The target was FlaI, a flagellar rod protein from Vibrio. Its largely helical binding site combined a hydrophobic patch with polar and acidic side chains, and the binder was an antibody Fv.

Target sequence: MHLRSEFEQLLDVFCEVNHNMSDCLIQEEIDTEEITSLVDTREQLLQKLLQLISQNGQLASLDKWQNAIEETQAIAGLMQEKTNQIGLSLRKYQHGKRSVQQYRKFI

Starting design: VH: EVQLVQSGAEVKKPGSSVKVSCKASGYTFTSGTIHWVRQAPGQGLEWIGEIFPILDTANYNQKFKDRATLTVDKSTSTAYMELSSLRSEDTAVYYCARSVLRGEKRHAFDIWGQGTLVTVSS VL: DIQMTQSPSSVSASVGDRVTITCKASQGNYKYLAWYQQKPGKSPKLLIYAANNLDSGVPSRFSDSGSGTDFTLTISSLQPEDFATYFCQQKYNGVYTFGGGTKVEIK

A model of the two together, with the target as the first chain:
């Protein structure tokens, strides 16, 4: 599997997880087990995506990557607003936010 | 056309192991989750576990945690379920099923394999 | 442990009848409730996902409703092809749980 093909497959799933998180967070009653699972899954995907970018920095120039980072930042803001309601581990949430911000320079 | 095609029926002795395969086609294997569900004769459905192929990570029903092993081979788009220390009560049809990763459908099993009969008898 | 109690265990009805099947969960949430149809010798088939969403190709005579931990599948006008066993399913706290099934017999 080519490096770009692997990156695009991971990024597709990353975007799907972001959409699921957004849908979960806009509900009147937030499913805390679901959002916790999604946060953990997204962090694992992010680590793999960042590893591939470290091997080929041009991957961070893809429009889909840049759009995914913007969506991730929007979700981070929504999660901060909902933190008391959803009871998430702030360590997992803050780790994912910090990792994404380290790569904003590629936008 | 999205399909899950399972390996054929097995007859096993108590104490042995079985490994059932589930080959996916018609969709990107890493864009879904594979679940394993069994149905004993005349009985309902029982969830064994799930495996998330893109990350190669599995979650198990606690009942099966010590005996079930879920794996994938991404190069062949195939999932496997191995059940060890077989007993007569493990006689069942074993299904693989897919869930998509996006939206409200992500916790429903929208595509099922044809099932694999595993018979455990002495 | 999460239990799904499904009732009735069987029902015999005529073509055109309204059939109602209920599920009660010991713990759970209606949000991700799904219903499956299984005909003899066949794999289960998805009917309804995420409460009240019909899967593609499922006739509009199928519907569900629910609140909290009480869920209902309704077949508004039973057809000959609806002879099958029906299962409810939920995901809650990382566990997938099925109801015991309801066999619908066409008289």
């Amino acid at each position: 599997m080519h490096l770009r093909s692997e990156f695009e497959q991971l990024l597709d799933v990353f975007c799907e997880v972001n959409h699921n998180m957004s849908d979960c967070l806009i509900q009147e009653e937030i499913d805390t087990e679901e959002i916790t699972s999604l946060v953990d899954t997204r962090e694992q995907l992010l680590q793999k995506l960042l590893q591939l970018i470290s091997q080929n920095g041009q991957l961070a120039s893809l429009d889909k990557w840049q759009n995914a980072i913007e969506e991730t930042q929007a979700i981070a803001g929504l999660m901060q607003e909902k933190t008391n309601q959803i009871g998430l581990s702030l360590r997992k949430y803050q780790h994912g936010k910090r990792s994404v911000q380290q790569y904003r320079k590629f936008i | 056309e999205v399909q899950l095609v399972q390996s054929g029926a097995e007859v096993k002795k108590p104490g042995s192991s079985v490994k059932v395969s589930c080959k996916a086609s018609g969709y990107t294997f890493t864009s879904g989750t594979i679940h394993w569900v069994r149905q004993a004769p005349g009985q309902g459905l029982e969830w064994i576990g799930e495996i998330f192929p893109i990350l190669d990570t599995a979650n198990y029903n606690q009942k099966f945690k010590d005996r079930a092993t879920l794996t994938v081979d991404k190069s062949t788009s195939t999932a496997y379920m191995e059940l060890s220390s077989l007993r007569s009560e493990d006689t069942a049809v074993y299904y693989c099923a897919r869930s998509v990763l996006r939206g409200e459908k992500r916790h429903a099993f929208d595509i099922w394999g044809q099932g694999t009969l595993v018979t455990v008898s002495s | 442990d999460i239990q799904m109690t499904q009732s009735p265990s069987s029902v015999s009805a005529s073509v055109g009848d309204r059939v109602t099947i209920t599920c009660k969960a010991s713990q759970g949430n209606y949000k991700y409730l799904a219903w499956y149809q299984q005909k003899p010798g066949k794999s289960p088939k998805l009917l309804i996902y995420a409460a009240n969403n019909l899967d593609s190709g499922v006739p509009s005579r199928f519907s569900d409703s629910g609140s909290g931990t009480d869920f209902t599948l309704t077949i508004s006008s039973l057809q000959p092809e609806d002879f099958a066993t029906y299962f409810c399913q939920q995901k809650y706290n990382g566990v997938y749980t099925f109801g015991g099934g309801t066999k619908v017999e066409i008289k």

Numbering runs sequentially along each chain; binder residues are marked heavy or light, and unmarked residues belong to FlaI. All structures and binding outcomes were predicted by computer, not measured.

Initially, heavy Ile54 lay against Leu10, Val13 and Leu45, and heavy Leu55 against Gln44, Leu45 and Lys48. The third heavy-chain binding loop, CDR-H3, reached Val13, Glu16, His19, Asn20 and Glu34, while CDR-L3 met Glu33 and Glu34. This design served as the first lead.

Predicted affinity after heavy Arg102Asn + light Tyr32Pro stood far below that of the current lead. The arginine had rested on Glu16 and His19, while the tyrosine grazed Asp31 and Glu34. The variant could not be placed reliably, so lost reach in CDR-H3 and distortion of CDR-L1 by proline remained only possible causes.

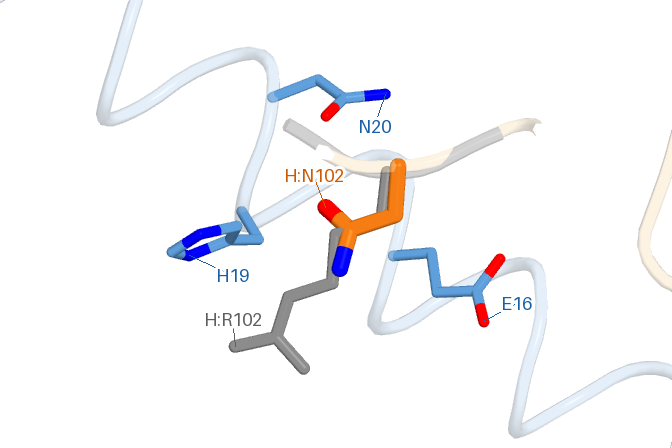
Heavy Arg102Asn near Glu16, His19 and Asn20, with the old side chain gray, the new one orange and target residues blue. These views use one predicted model apiece and draw its polar contacts as dashes; the discussion ignores those that don't recur across predictions.

With light Gly94Lys, the current lead was predicted to be far outperformed. The CDR-L3 glycine had made no stable contact, whereas the lysine and neighboring light Asn93 both formed backbone hydrogen bonds to Glu33. Replacing flexible glycine may have steadied the loop while adding positive charge near an acidic surface. The change was kept.

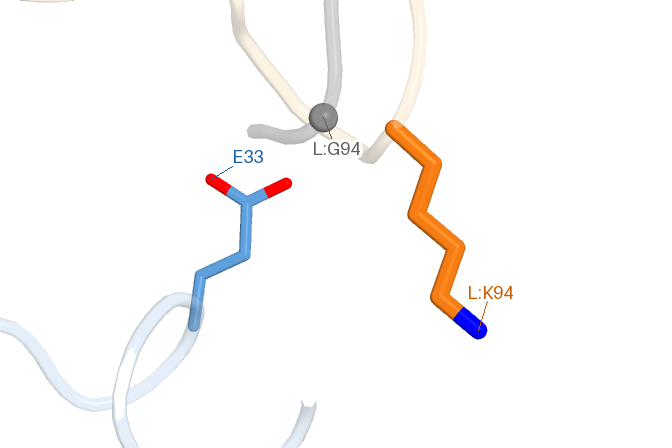
Light Gly94Lys beside Glu33.

Applied to the new lead, heavy Leu55Trp strongly disfavored predicted binding. Leucine had fitted against Gln44, Leu45 and Lys48. No dependable bound structure emerged with tryptophan, whose double ring was perhaps too bulky for that surface.

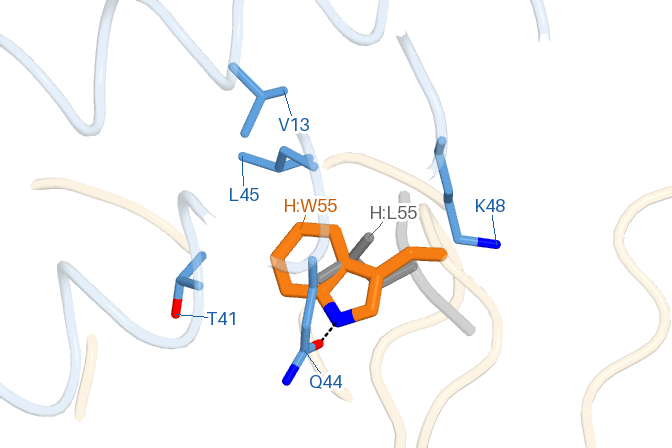
Heavy Leu55Trp with Val13, Thr41, Gln44, Leu45 and Lys48.

The computed affinity conferred by light Tyr32Lys + Lys94Gly roughly equaled that of the current lead, which was retained. Light Lys32 replaced tyrosine's packing on Glu34 with salt bridges to Asp31 and Glu34. However, light position 94 lost its backbone bond to Glu33, and Glu34 lost its packing with heavy His107 and its bridge to light Lys91. The new charge pairs plausibly offset the return to glycine.

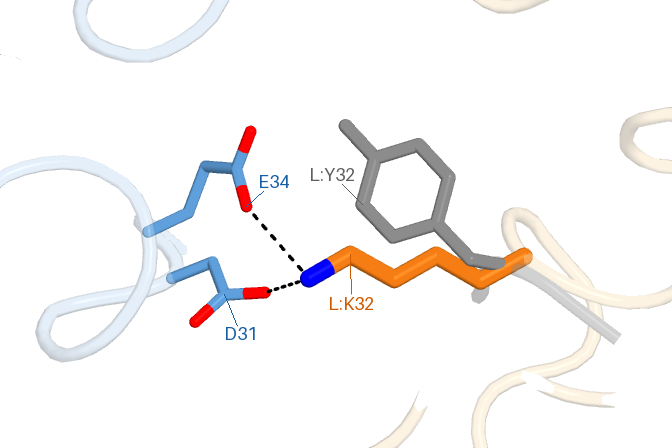
Light Tyr32Lys beside Asp31 and Glu34.

The heavy Arg102Ser form was predicted to grip FlaI less tightly than the current lead. Arginine had lain along Glu16 and His19, forming a salt bridge with the first and a hydrogen bond with the second. Serine touched and hydrogen-bonded Glu16 alone, suggesting that length and charge were useful here.

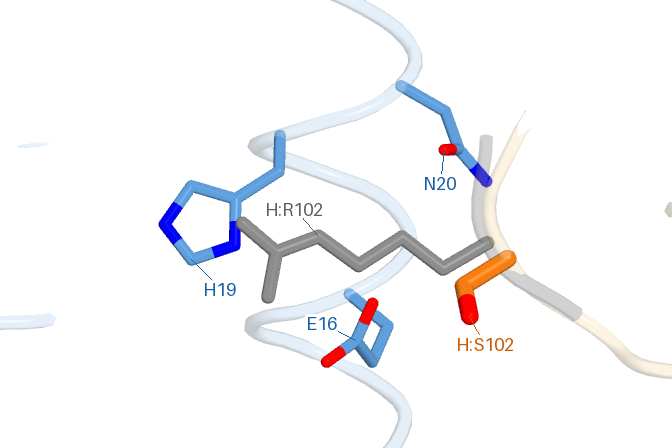
Heavy Arg102Ser near Glu16, His19 and Asn20.

Modelled affinity after heavy Phe52Trp + light Lys31Thr stood about level with the current lead's, and neither change was kept. Tryptophan preserved phenylalanine's contact with Thr41 but not with Val13. Light position 31 only brushed Asp31 with either side chain, consistent with a peripheral role.

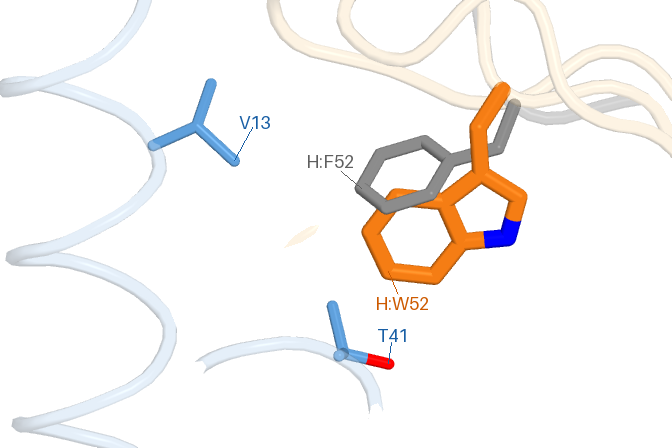
Heavy Phe52Trp beside Val13 and Thr41.

Set against heavy Ile54Leu + light Asn93Arg, the current lead was expected to be much the better binder. The isoleucine had covered Gln9, Leu10 and Val13, and the asparagine had made a backbone hydrogen bond to Glu33. The variant yielded no trustworthy complex, and the loss could not be assigned to either change.

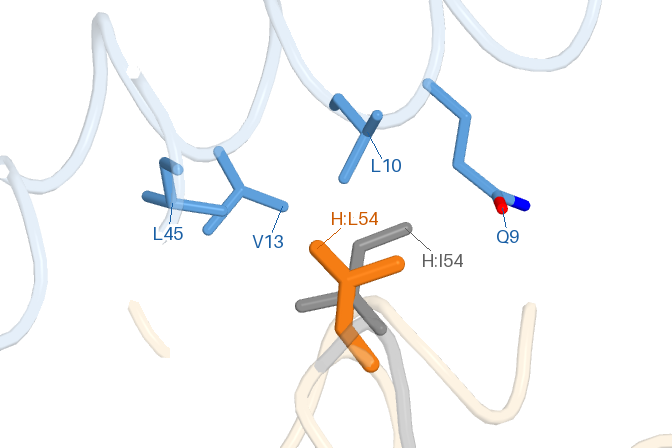
Heavy Ile54Leu with Gln9, Leu10, Val13 and Leu45.

Applied to the current lead, light Asn93His was essentially neutral for predicted binding and was not adopted. Histidine kept the backbone bond to Glu33 and added packing and a further hydrogen bond there. Such polar contacts may gain little when they merely replace bonds to water.

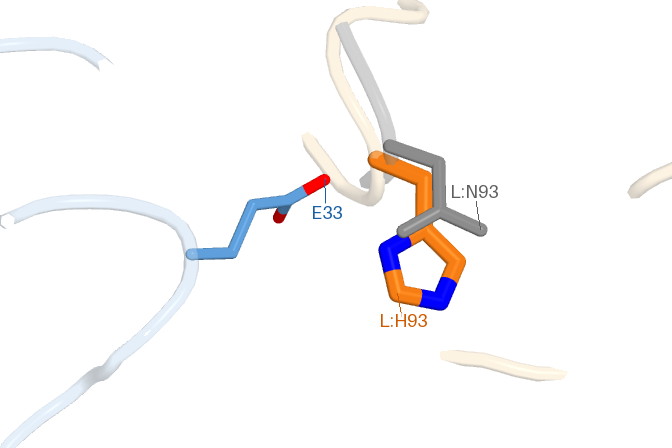
Light Asn93His beside Glu33.

The predicted affinity conferred by heavy Ile54Leu + His107Arg trailed that of the current lead. Leucine held Leu10 and Val13 but let go of Gln9. Arginine exchanged histidine's hydrogen bond and packing at Glu34 for a salt bridge, while light Lys91 lost its own bridge there and the backbone bond of light Asn93 moved from Glu33 to Asp31. The new charge may thus have only displaced an existing partner, though either change could have caused the decline.

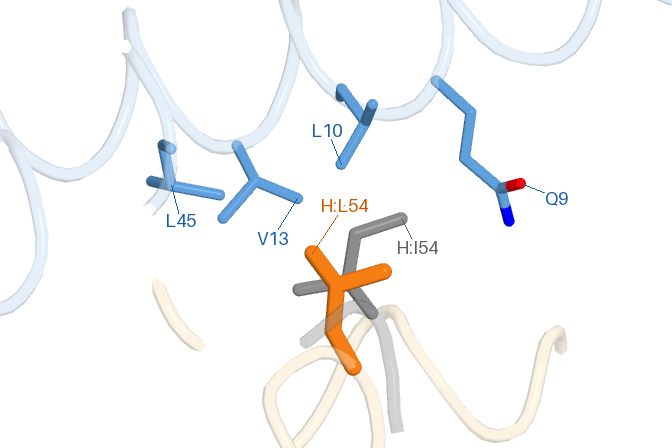
Heavy Ile54Leu near Gln9, Leu10, Val13 and Leu45.

The heavy Phe52Leu form was computed to grip FlaI more tightly and became the current lead. Phenylalanine had pressed on Val13 and Thr41; leucine only skimmed Thr41, while heavy Thr30 gained a hydrogen bond to Gln9. The smaller CDR-H2 side chain may have let nearby loops settle, since its own contacts did not explain the gain.

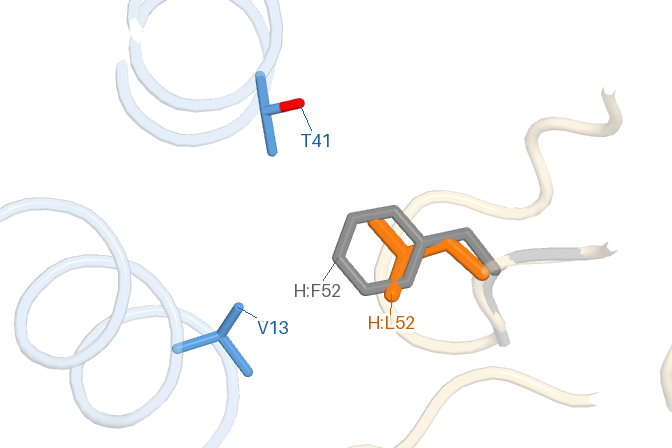
Heavy Phe52Leu beside Val13 and Thr41.

Expected affinity after heavy Arg106Leu + His107Asn stood far below that of this lead. Leucine kept arginine's contact with Asn20 but could not supply its salt bridge to Glu34, and asparagine lost histidine's hydrogen bond to the same carboxylate. Heavy Arg102 also stopped packing against His19. New contacts of light Lys31 with Gln27 and light Asn93 with Glu33 apparently could not compensate.

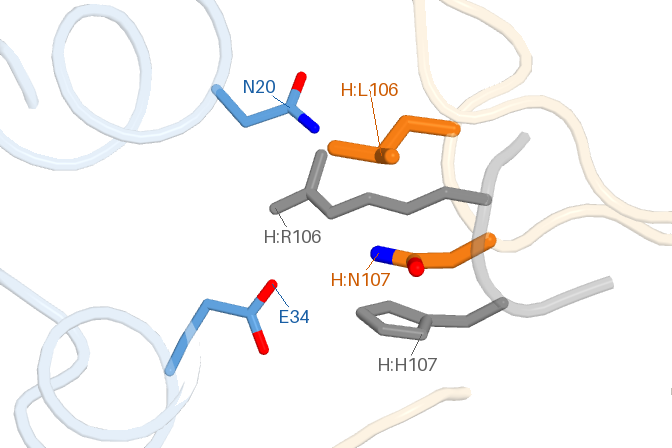
Heavy Arg106Leu + His107Asn with Asn20 and Glu34.

With heavy Ile54Val + light Tyr32Lys, the current lead was outperformed in predicted binding, and both changes were carried forward. Valine retained Leu10 and Val13 but relinquished Gln9 and Leu45, and heavy Thr30 now packed against Gln9 instead of hydrogen-bonding to it. Where tyrosine had scarcely reached Asp31 and Glu34, lysine formed salt bridges to both, although light Lys91 again lost its bridge. Charge pairing was a plausible source of the gain, but the two changes were not separated.

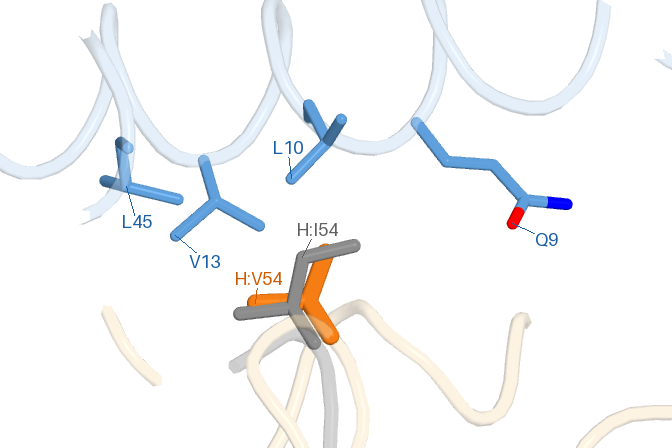
Heavy Ile54Val with Gln9, Leu10, Val13 and Leu45.

Applied to that lead, heavy Arg106Thr disfavored modelled binding. The short, neutral threonine lost the salt bridge to Glu34 and hardly reached Asn20, against which arginine had rested. Light Lys32 evidently did not make this second positive charge near Glu34 redundant.

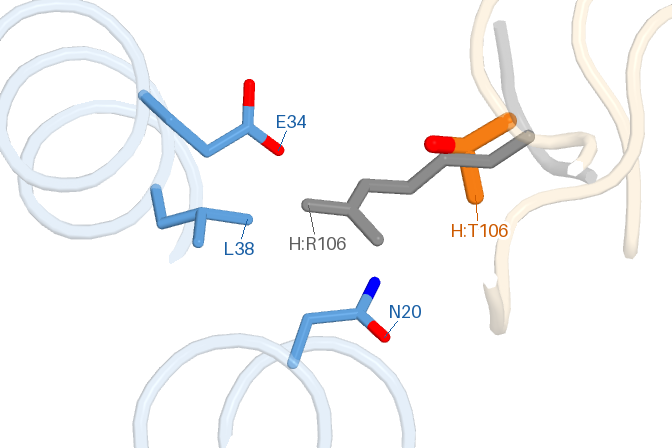
Heavy Arg106Thr near Asn20, Glu34 and Leu38.

The computed affinity conferred by heavy Val54Ile + Val100Asn trailed the current lead's by a wide margin. Isoleucine regained Gln9 and Leu45, heavy Thr30 lost Gln9, and light Lys32 added packing against Glu34. Heavy position 100 had no lasting target contact in either form. The contacts did not explain so large a loss; the polar asparagine may have unsettled CDR-H3 from within.

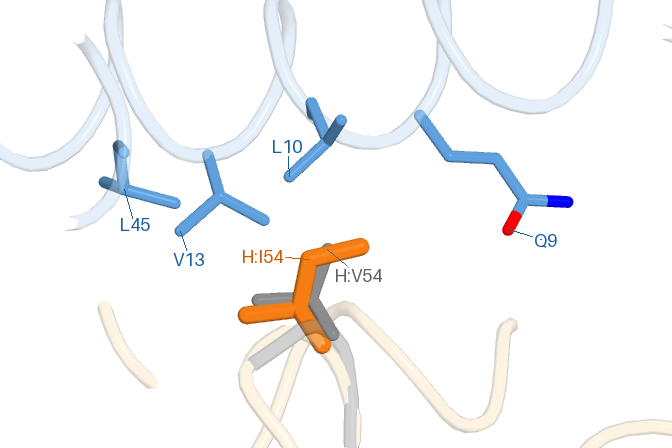
Heavy Val54Ile with Gln9, Leu10, Val13 and Leu45.

The heavy Leu101Phe + light Lys32Gln form was predicted to hold FlaI far less tightly than the current lead. Phenylalanine preserved leucine's contact with Val13 and its backbone bond to Asn20, whereas neutral glutamine gave up the salt bridges to Asp31 and Glu34. Lost charge was the more visible explanation, though a cost from the larger ring could not be excluded.

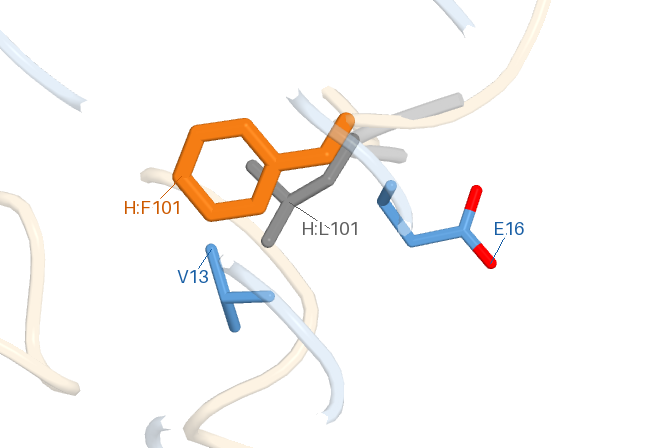
Heavy Leu101Phe beside Val13 and Glu16.

Faced with light Lys32Arg + Lys94Thr, the current lead remained the better predicted binder. Arginine kept the bridges to Asp31 and Glu34, and threonine lost only a glancing contact with Ser37. These small differences left the decline unexplained, although altered bridge geometry or reduced positive charge might have contributed.

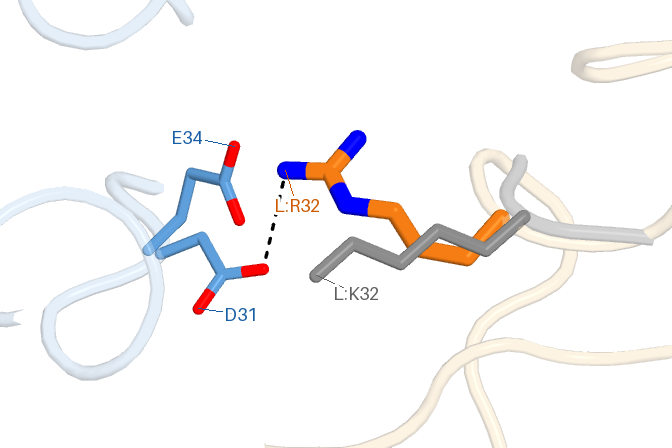
Light Lys32Arg beside Asp31 and Glu34.

The best design overall carried heavy Phe52Leu + Ile54Val and light Tyr32Lys + Gly94Lys, and its predicted binding far surpassed that of the start.

Final design: VH: EVQLVQSGAEVKKPGSSVKVSCKASGYTFTSGTIHWVRQAPGQGLEWIGEILPVLDTANYNQKFKDRATLTVDKSTSTAYMELSSLRSEDTAVYYCARSVLRGEKRHAFDIWGQGTLVTVSS VL: DIQMTQSPSSVSASVGDRVTITCKASQGNYKKLAWYQQKPGKSPKLLIYAANNLDSGVPSRFSDSGSGTDFTLTISSLQPEDFATYFCQQKYNKVYTFGGGTKVEIK

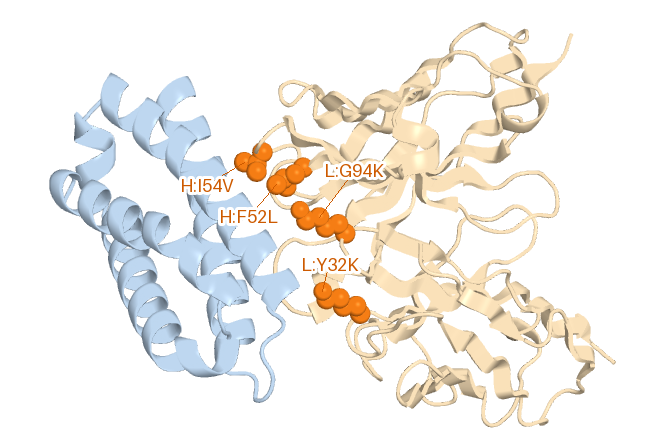
The final complex, with FlaI pale blue, the binder pale orange and side chains that differ from the start as orange spheres.

On the hydrophobic part of FlaI, the predictions favored modest aliphatic side chains: heavy Val54 on Leu10 and Val13, heavy Leu55 around Leu45, and heavy Leu101 on Val13, with leucine preferred to phenylalanine at heavy position 52. On the acidic part they favored long, positive ones: heavy Arg102 at Glu16, heavy Arg106 at Glu34, and light Lys32 between Asp31 and Glu34. Backbone bonds from heavy Leu101 and Gly103 held Asn20, and lysine was preferred to glycine at light position 94 despite little direct contact in the final complex. The predictions argued against tryptophan at heavy position 55 and short, neutral replacements for either arginine. Less certainly, because the changes came in pairs, they also discouraged asparagine at heavy position 100 and proline or glutamine at light position 32.